Client: How does a nanobody grip a site where an exposed strand offers backbone hydrogen bonds, while the helices beside it mix greasy and polar side chains? My target is a tyrosine specific protein phosphatases domain-containing protein from the Terrabacteria group.

Target: MKISWIEPDLLAASGIPLDAKDMHSLYQQGIRVLLSLTEQPLFTQREITPALLTDLDMAYFHVPVPDQHPPTSDQAHAISQIVAQATAKKRPLLIHCHAGVGRTGTILHLYYLERGYTFEEAKAQIRRTRVQCILLSEEQLAFVRGFEK

Starting nanobody: QVQLQESGGGLVAAGGSLRLSCAASGNDFKYYTMGWYRQAPGKERELVASITSGGSTDYADSVKGRFTISRDNAKNTVYLAMASLKPEDTAVYYCAADALTLAARGLITEGTVLYWGQGTQVTVSS

Modelled complex:
């Protein structure tokens, strides 16, 4: 399956993996940690099971964000910790939602703001790596703007 | 959105027993790693016990052999059976749902609790 490297060999973004073939593709591309932002966990997908992820030595996190909504502050904090810990351990992390656009785009904006980028710098950087990662709703925009101070 | 509600706290004599319950809303309960945390006055919140979606358990050294965590996914409920209670076990006990669904070796998960309950007081009198 196709993924976008946001930070080479550390952080990637995509749409939802569909089946076991996609999971093997993620493994071959170096992914070792998964973060699902979808309302349902990946284990509701056909052939994607805890046993498969265990066989691939993948850690899995699920933070369900309603479509076209921002995370809550608690969800954003949990996501920040997941990213920080995976990065510190140099375990390549994939963040995904359904299409890898709005919810994933929201999280990537927060990622860059947390690292000292302005909103415009974050937007420009995301466009270089995954152009479809944008803020799809006013609520997502307002949340990201509020994060900026 | 998951909401967690604890029950079963109260006052108990040293050596006694209590069973805490945590009811979770939502159909996704079975996928979360669930935990019980506690916070004594003036102390930081600490993990007491955790249970994965697959039923694997882990315990703080201070409670091993005395406390048992279990879950009933059909009822969306997590339990903490506490026996041989000591005054040192006095704390507010919190149910928690962690964003971690499947662990891999070498990945630390502290600070990844996604949902907290309101807490239930356990007081153990000497």
């Amino acid at each position: 399956m196709k993924i976008s490297w946001i930070e080479p060999d550390l952080l990637a973004a995509s749409g939802i993996p569909l089946d076991a073939k996609d999971m093997h593709s993620l493994y071959q591309q170096g992914i070792r940690v998964l973060l699902s932002l979808t309302e349902q966990p990946l284990f509701t997908q056909r052939e994607i099971t805890p046993a498969l992820l265990t066989d691939l030595d993948m850690a899995y996190f699920h933070v369900p964000v309603p479509d076209q909504h921002p995370p809550t502050s608690d969800q954003a904090h949990a996501i920040s910790q997941i990213v920080a810990q995976a990065t510190a351990k140099k375990r390549p992390l994939l963040i995904h939602c359904h299409a890898g656009v709005g919810r994933t785009g929201t999280i990537l904006h927060l990622y860059y703001l947390e690292r000292g980028y302005t909103f415009e710098e974050a937007k420009a950087q995301i466009r270089r790596t995954r152009v479809q990662c944008i803020l799809l709703s006013e609520e997502q925009l307002a949340f990201v703007r509020g994060f900026e101070k | 959105q998951v909401q967690l509600q604890e029950s079963g706290g109260g006052l108990v004599a040293a050596g006694g027993s209590l069973r805490l319950s945590c009811a979770a809303s939502g159909n996704d309960f079975k996928y979360y790693t669930m935990g019980w945390y506690r916070q004594a006055p003036g102390k930081e919140r600490e993990l007491v016990a955790s249970i994965t979606s697959g039923g694997s358990t882990d315990y703080a050294d201070s409670v091993k052999g005395r406390f048992t965590i279990s879950r009933d996914n059909a009822k969306n409920t997590v339990y903490l059976a506490m026996a041989s209670l000591k005054p040192e076990d006095t704390a507010v006990y919190y149910c928690a749902a962690d964003a971690l669904t499947l662990a891999a070796r070498g990945l630390i998960t502290e600070g990844t609790v996604l949902y907290w309950g309101q807490g239930t007081q356990v007081t153990v009198s000497s």

Consultant: It has to satisfy both chemistries at once. Binder CDR3 pairs with the backbone of target Y60 and H62 and packs around target F61, while CDR1 meets target P41 and F43. Numbering is sequential along each chain, with no antibody scheme. All structures and binding effects here come from computer models, not measurements.

Client: What does L102→F do in the binder?

Consultant: Computed binding goes down. Like leucine, phenylalanine packs against target P50 and L53, and it also reaches T54. Elsewhere, binder R105 gains a salt bridge to target D57 but sits near the like-charged R91, and binder L107 and T109 lose hold of target Q85. The ring may be shifting the loop.

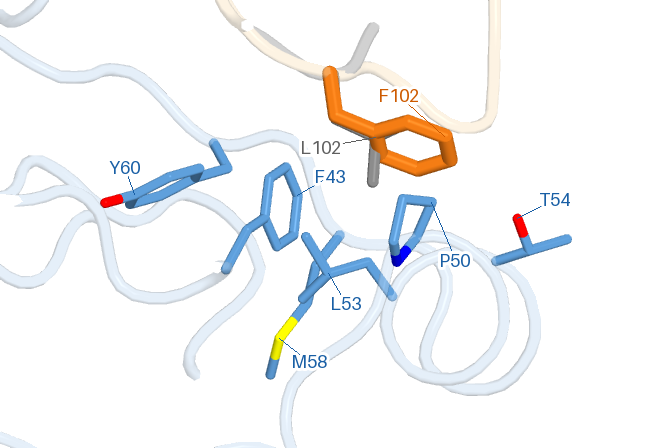
Binder L102→F near target P50, L53 and T54, with the old side chain gray, the new one orange and target residues blue. Dashes in these pictures mark polar contacts in a single prediction; the text follows the consensus of the predictions, so the two can differ.

Client: And Y31→I/A103→V/R105→E/Y115→K?

Consultant: Computed binding is about level, so the parent stays. Binder I31 keeps target P41 but lets go of F43, and the faint contacts of positions 103 and 115 fade. Binder 105 still bonds to target R91 through its backbone, which may explain why reversing its charge is tolerated here.

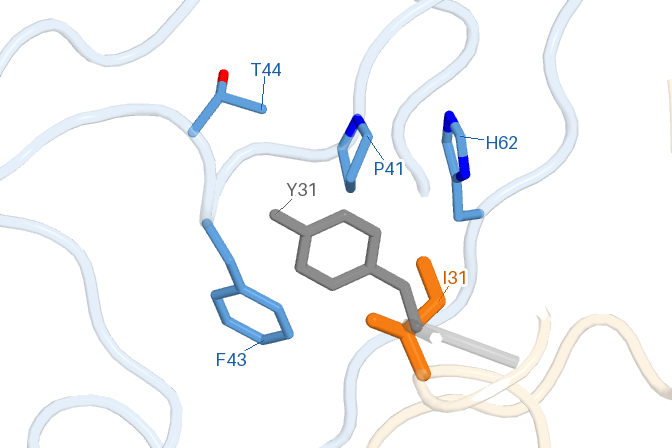
Binder Y31→I beside target P41, F43 and H62.

Client: What about T112→E?

Consultant: That is a far poorer predicted binder. The threonine packs against target Q81, whereas the glutamate variant has no reliable pose. A negative charge may be unwelcome against this helix, but there are no trustworthy contacts to show it.

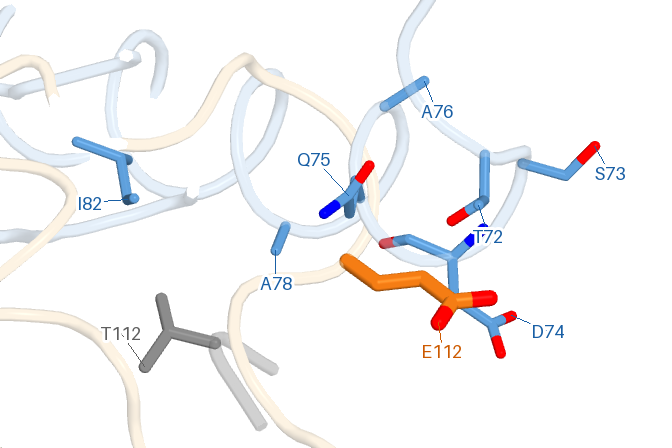
Binder T112→E laid onto the parent's pose, near target D74, Q75 and A78.

Client: How does L100→Y/Y115→F fare?

Consultant: Computed binding drops sharply, and the model cannot place the nanobody with confidence. In the parent, L100 rests on target F61 while Y115 only grazes the target. I suspect the bulkier tyrosine at 100, though the substitutions are not separated.

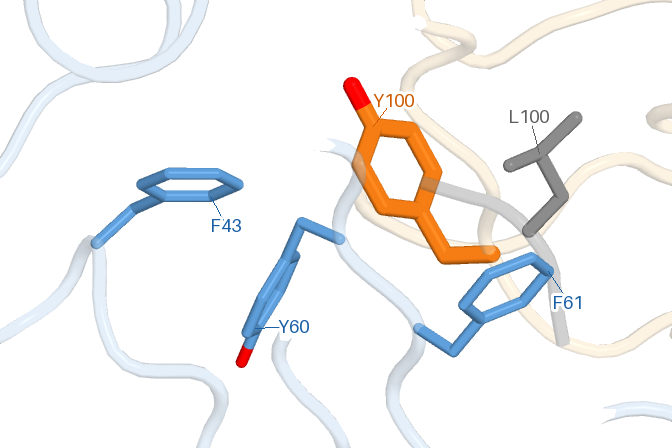
Binder L100→Y with target F43, Y60 and F61.

Client: Take D28→S/Y31→I/L102→A/L107→W.

Consultant: This is a better predicted binder, and it becomes the parent. Tryptophan keeps leucine's contacts with target V33, F61 and Q85 and spreads to A59, A86 and K89, a broad ring covering the space between strand and helix. Binder I31 adds target H62, S28 leaves P41, and A102 retains L53 and the backbone bond to Y60. Binder T109 and E110 give up their bonds to target Q85. The tryptophan is a plausible source of the gain, but the credit belongs to the set.

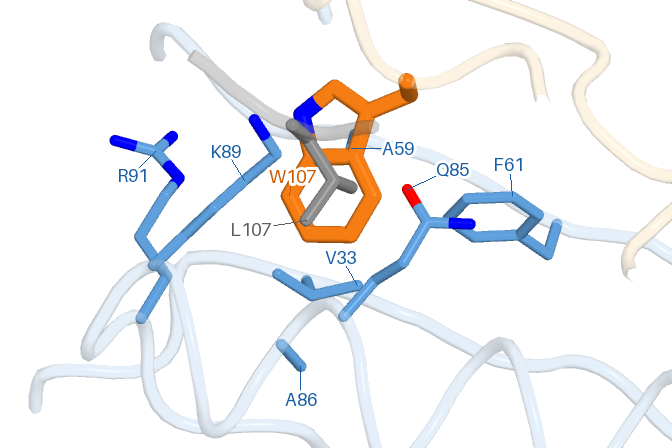
Binder L107→W among target V33, A59, F61, Q85, A86 and K89.

Client: What follows from A99→V/G106→A?

Consultant: Computed binding goes down a long way. Valine keeps the backbone bond to target H62 and adds V63, but binder L114 loses V63 and binder Y32 loses H62. The branched side chain may crowd its neighbours. Alanine at 106, which makes no lasting contact, could also restrict a turn that glycine allows.

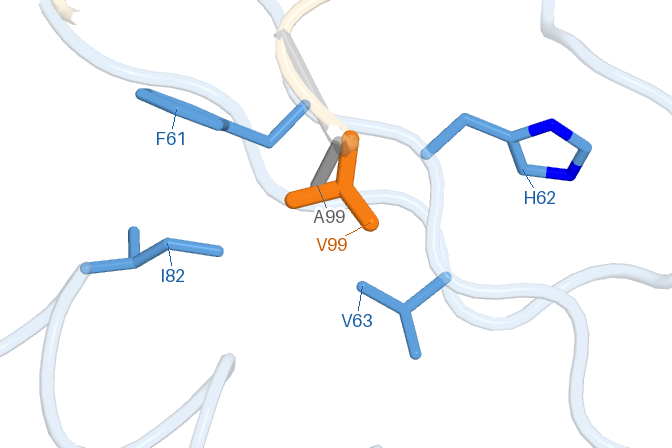
Binder A99→V beside target F61, H62 and V63.

Client: What does T112→K do?

Consultant: It makes a much poorer predicted binder, with no dependable pose to replace threonine's packing on target Q81. Glutamate also fares badly here, so the sign of the charge alone cannot explain it.

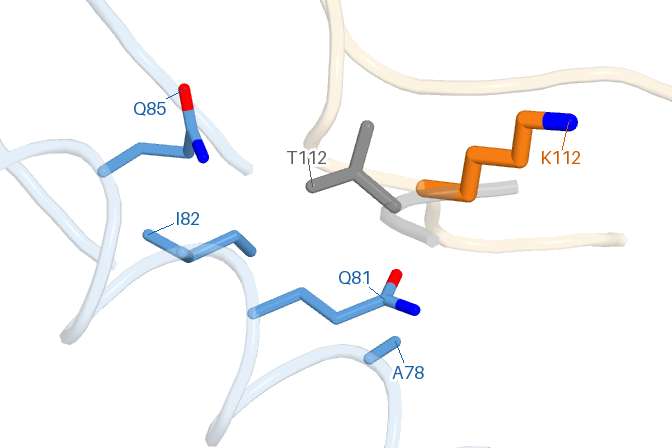
Binder T112→K near target A78, Q81, I82 and Q85.

Client: And T101→W/A104→Y/W107→V/T112→M?

Consultant: Computed binding falls steeply, and the pose is uncertain. The set puts a large ring where binder T101 lies against target Y60, and removes the broad ring at 107. Either could hurt, as could the other substitutions.

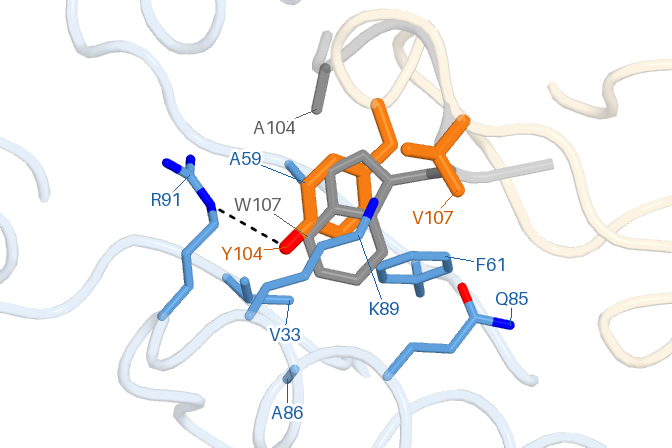
Binder W107→V and A104→Y, with target V33, A59, F61, Q85 and K89.

Client: How about T101→V alone?

Consultant: Computed binding goes up, and V101 is carried forward. Valine has nearly threonine's shape, with a methyl replacing the hydroxyl. It gives up a side-chain hydrogen bond to the backbone of target Y60, keeps the backbone pairing and adds packing on target F43. This aromatic patch apparently values nonpolar contact above that extra bond.

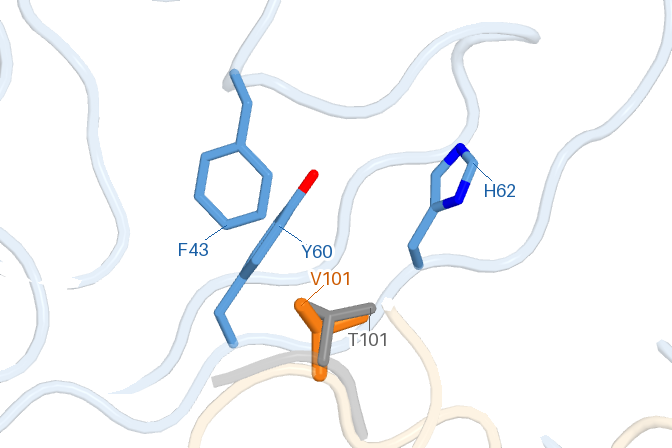
Binder V101 from T101→V, beside target F43, Y60 and H62.

Client: Then V101→I/Y115→T?

Consultant: The pair gives a far poorer predicted binder. Isoleucine keeps valine's contacts and extends to target H62, while binder Y32 stops packing on that histidine. The extra carbon may intrude on the tyrosine's space, though T115 also loses a faint touch on target P64.

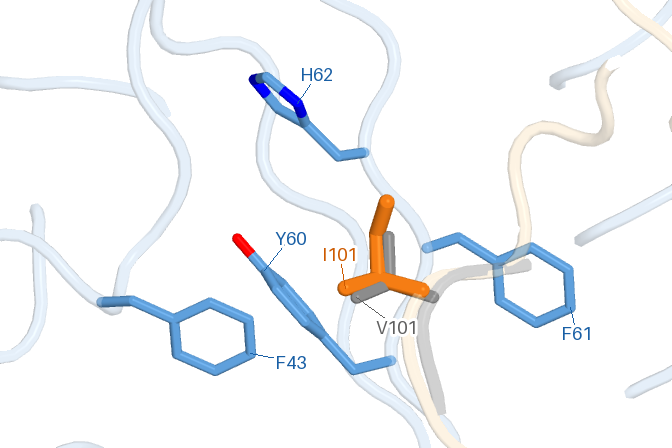
Binder V101→I with target F43, Y60, F61 and H62.

Client: What happens with Y32→F/G111→S?

Consultant: Computed binding goes down heavily. Without its hydroxyl, binder 32 cannot hydrogen-bond to target H62 and only brushes it. Serine gains packing on target Q81 and a bond to Q85. The lost histidine bond looks the likelier cause, but replacing glycine may strain the loop too.

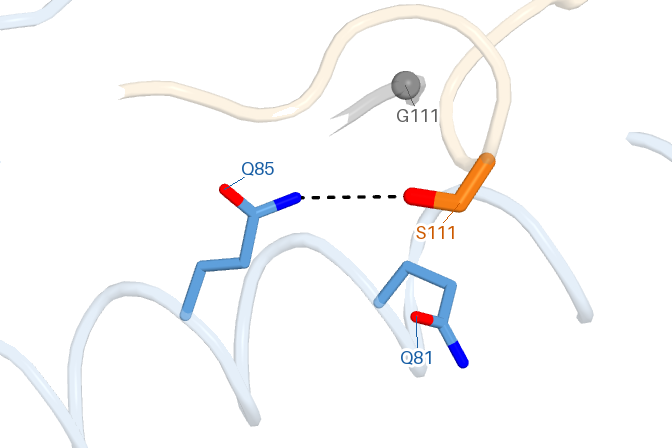
Binder G111→S beside target Q81 and Q85.

Client: And T109→L/T112→R?

Consultant: A better predicted binder results, and it is the new parent. Arginine keeps the contacts threonine makes by now with target F61, Q81 and I82, and adds packing and a hydrogen bond at Q85. Its long stem suits the greasy surface, and its tip suits the amide. Target K89 gains a salt bridge from binder E110 and a bond from the backbone of binder G106. Position 109 has no steady contact before or after, though leucine could act through loop shape.

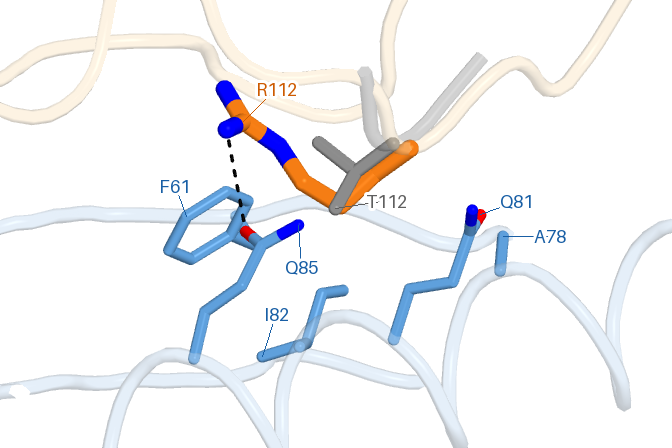
Binder T112→R among target F61, Q81, I82 and Q85.

Client: What of A99→G/V101→T/W107→F/V113→A?

Consultant: Computed binding is far lower, with no convincing pose. The set trims binder 99 and 107, which both pack on target F61, shortens the peripheral V113 and reverses the favorable valine substitution at 101. Several losses may be adding up.

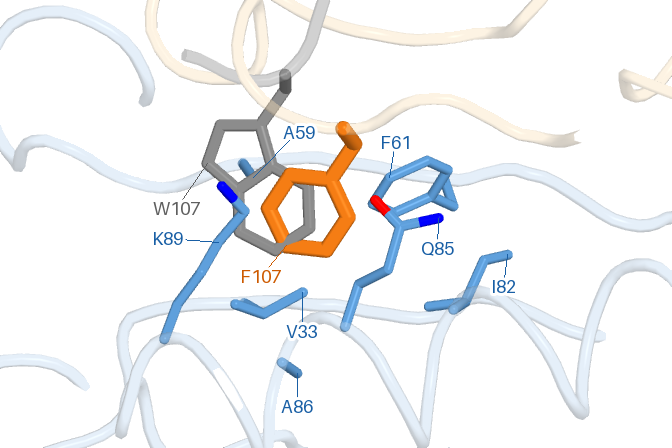
Binder W107→F among target V33, A59, F61, A86 and K89.

Client: How does A102→Y do?

Consultant: It is a poorer predicted binder. Tyrosine keeps target L53 and the backbone bond to Y60, and adds packing and a hydrogen bond at T54. Those contacts don't explain the decline. Still, phenylalanine also reaches T54 and loses ground, suggesting that rings fit badly here.

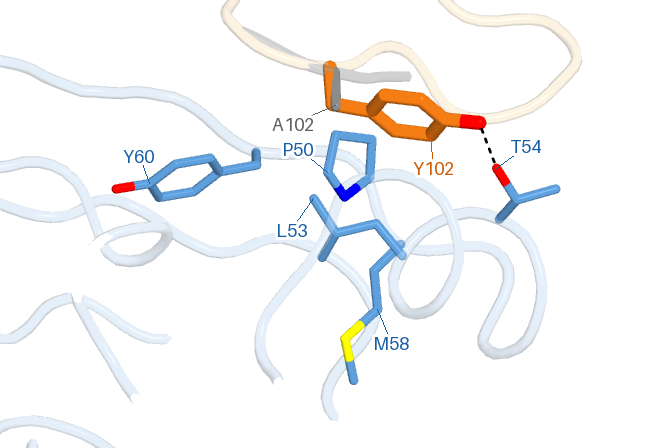
Binder A102→Y near target L53, T54 and Y60.

Client: What about R112→K/Y115→F?

Consultant: Computed binding goes down markedly. Lysine still hydrogen-bonds to target Q85 but no longer packs on it. Binder E110 loses its salt bridge to target K89, and binder G111 its backbone bond to Q85. Arginine's flat, wide tip may organize this region in a way lysine cannot, although F115, which loses a light touch on target P64, may contribute.

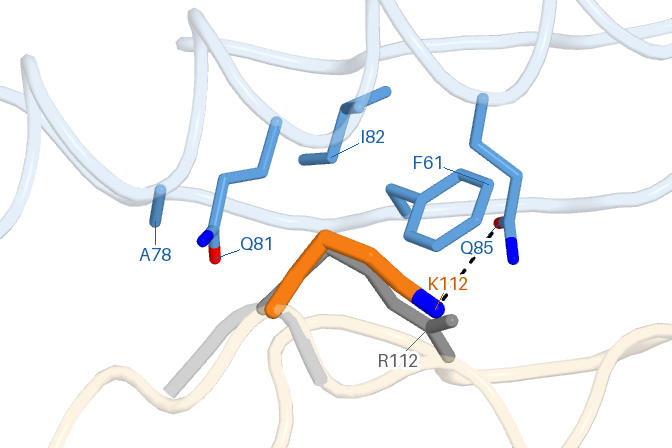
Binder R112→K with target F61, Q81, I82 and Q85.

Client: And Y32→Q?

Consultant: That substitution alone makes a much poorer predicted binder, without a credible pose. Tyrosine both packs on target H62 and hydrogen-bonds to it. Glutamine can form hydrogen bonds, but presumably lacks the reach and flat surface to do both jobs.

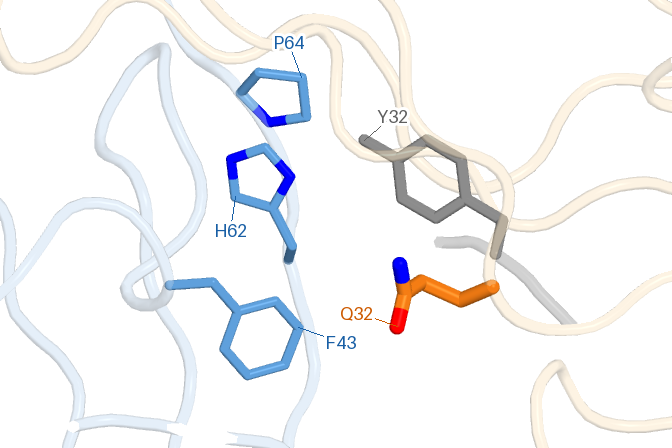
Binder Y32→Q laid onto the parent's pose, near target F43, H62 and P64.

Client: What does I31→M/R112→W give?

Consultant: A large fall in computed binding. Methionine keeps target P41 but leaves H62, and binder Y32 loses H62 as well. Tryptophan covers the same target residues as arginine without the hydrogen bond to Q85, and binder E110's salt bridge to target K89 disappears. Both ends of the interface suffer, so neither substitution can take all the blame.

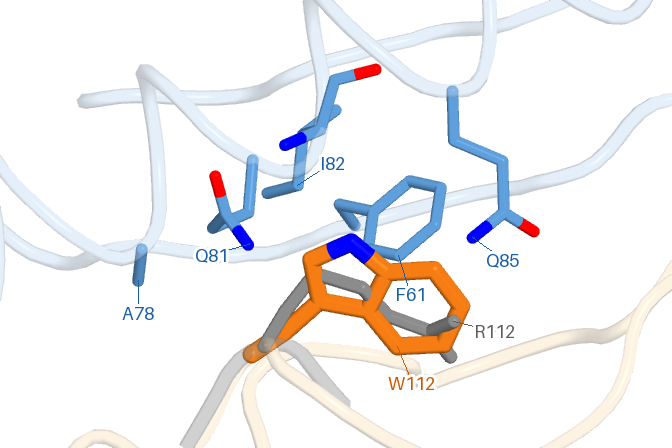
Binder R112→W beside target F61, Q81, I82 and Q85.

Client: And Y32→R/A99→R/A103→P/R112→H?

Consultant: Computed binding plunges, and no pose is trustworthy. The set replaces the tyrosine at target H62 and the arginine at target Q85, puts a long charged chain where alanine meets target F61, and adds a rigid proline beside target A59. Any of these could be disruptive.

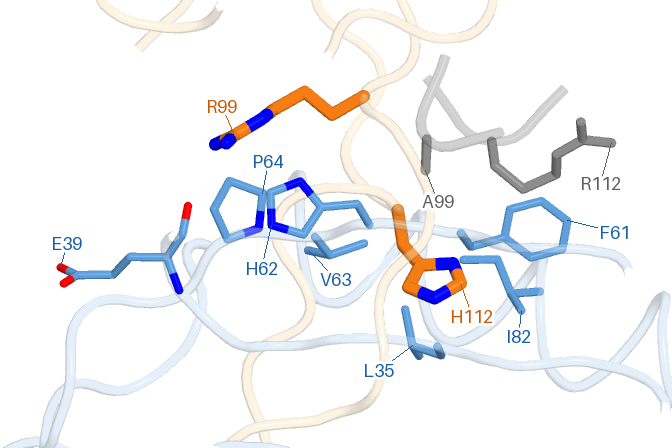
Binder R112→H and A99→R laid onto the parent's pose, near target F61, H62, V63 and I82.

Client: Which design comes out best overall?

Consultant: The one carrying D28→S/Y31→I/T101→V/L102→A/L107→W/T109→L/T112→R. It is a far better predicted binder than the start, and its modelled interface is confident.

Its sequence: QVQLQESGGGLVAAGGSLRLSCAASGNSFKIYTMGWYRQAPGKERELVASITSGGSTDYADSVKGRFTISRDNAKNTVYLAMASLKPEDTAVYYCAADALVAAARGWILEGRVLYWGQGTQVTVSS

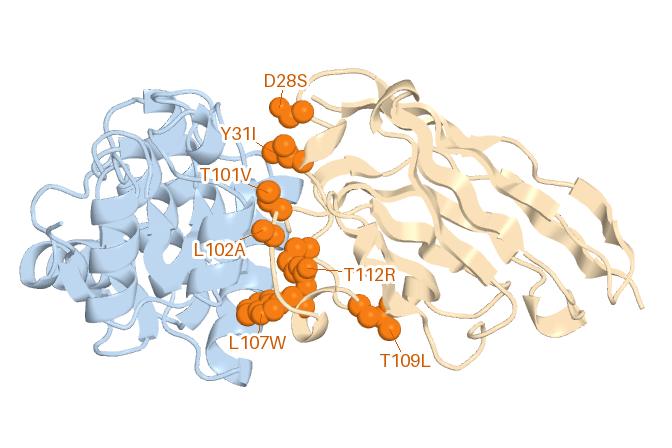
The whole final complex, with the target pale blue, the binder pale orange and side chains that differ from the start as orange spheres.

Client: So what does this target want from a binder?

Consultant: The predictions favor a CDR3 that pairs its backbone with target H62 and Y60 through binder 99, 101 and 102, using modest nonpolar side chains: alanine at 99, leucine at 100, valine at 101 and alanine at 102. They favor tyrosine at binder 32, packing and hydrogen-bonding on target H62. Toward the helix, they favor tryptophan at binder 107, spanning target V33 to K89, arginine at 112 against target F61 and Q85, and glutamate at 110 paired with target K89. The case for W107 and R112 rests on combined substitutions.

They disfavor rings at binder 102, glutamine at 32, and lysine or glutamate at 112. With less certainty, they argue against added bulk at 99 to 101 and against replacing glycines 106 and 111. A new contact is worth little in these models when it comes with losses at target H62, Q85 or K89.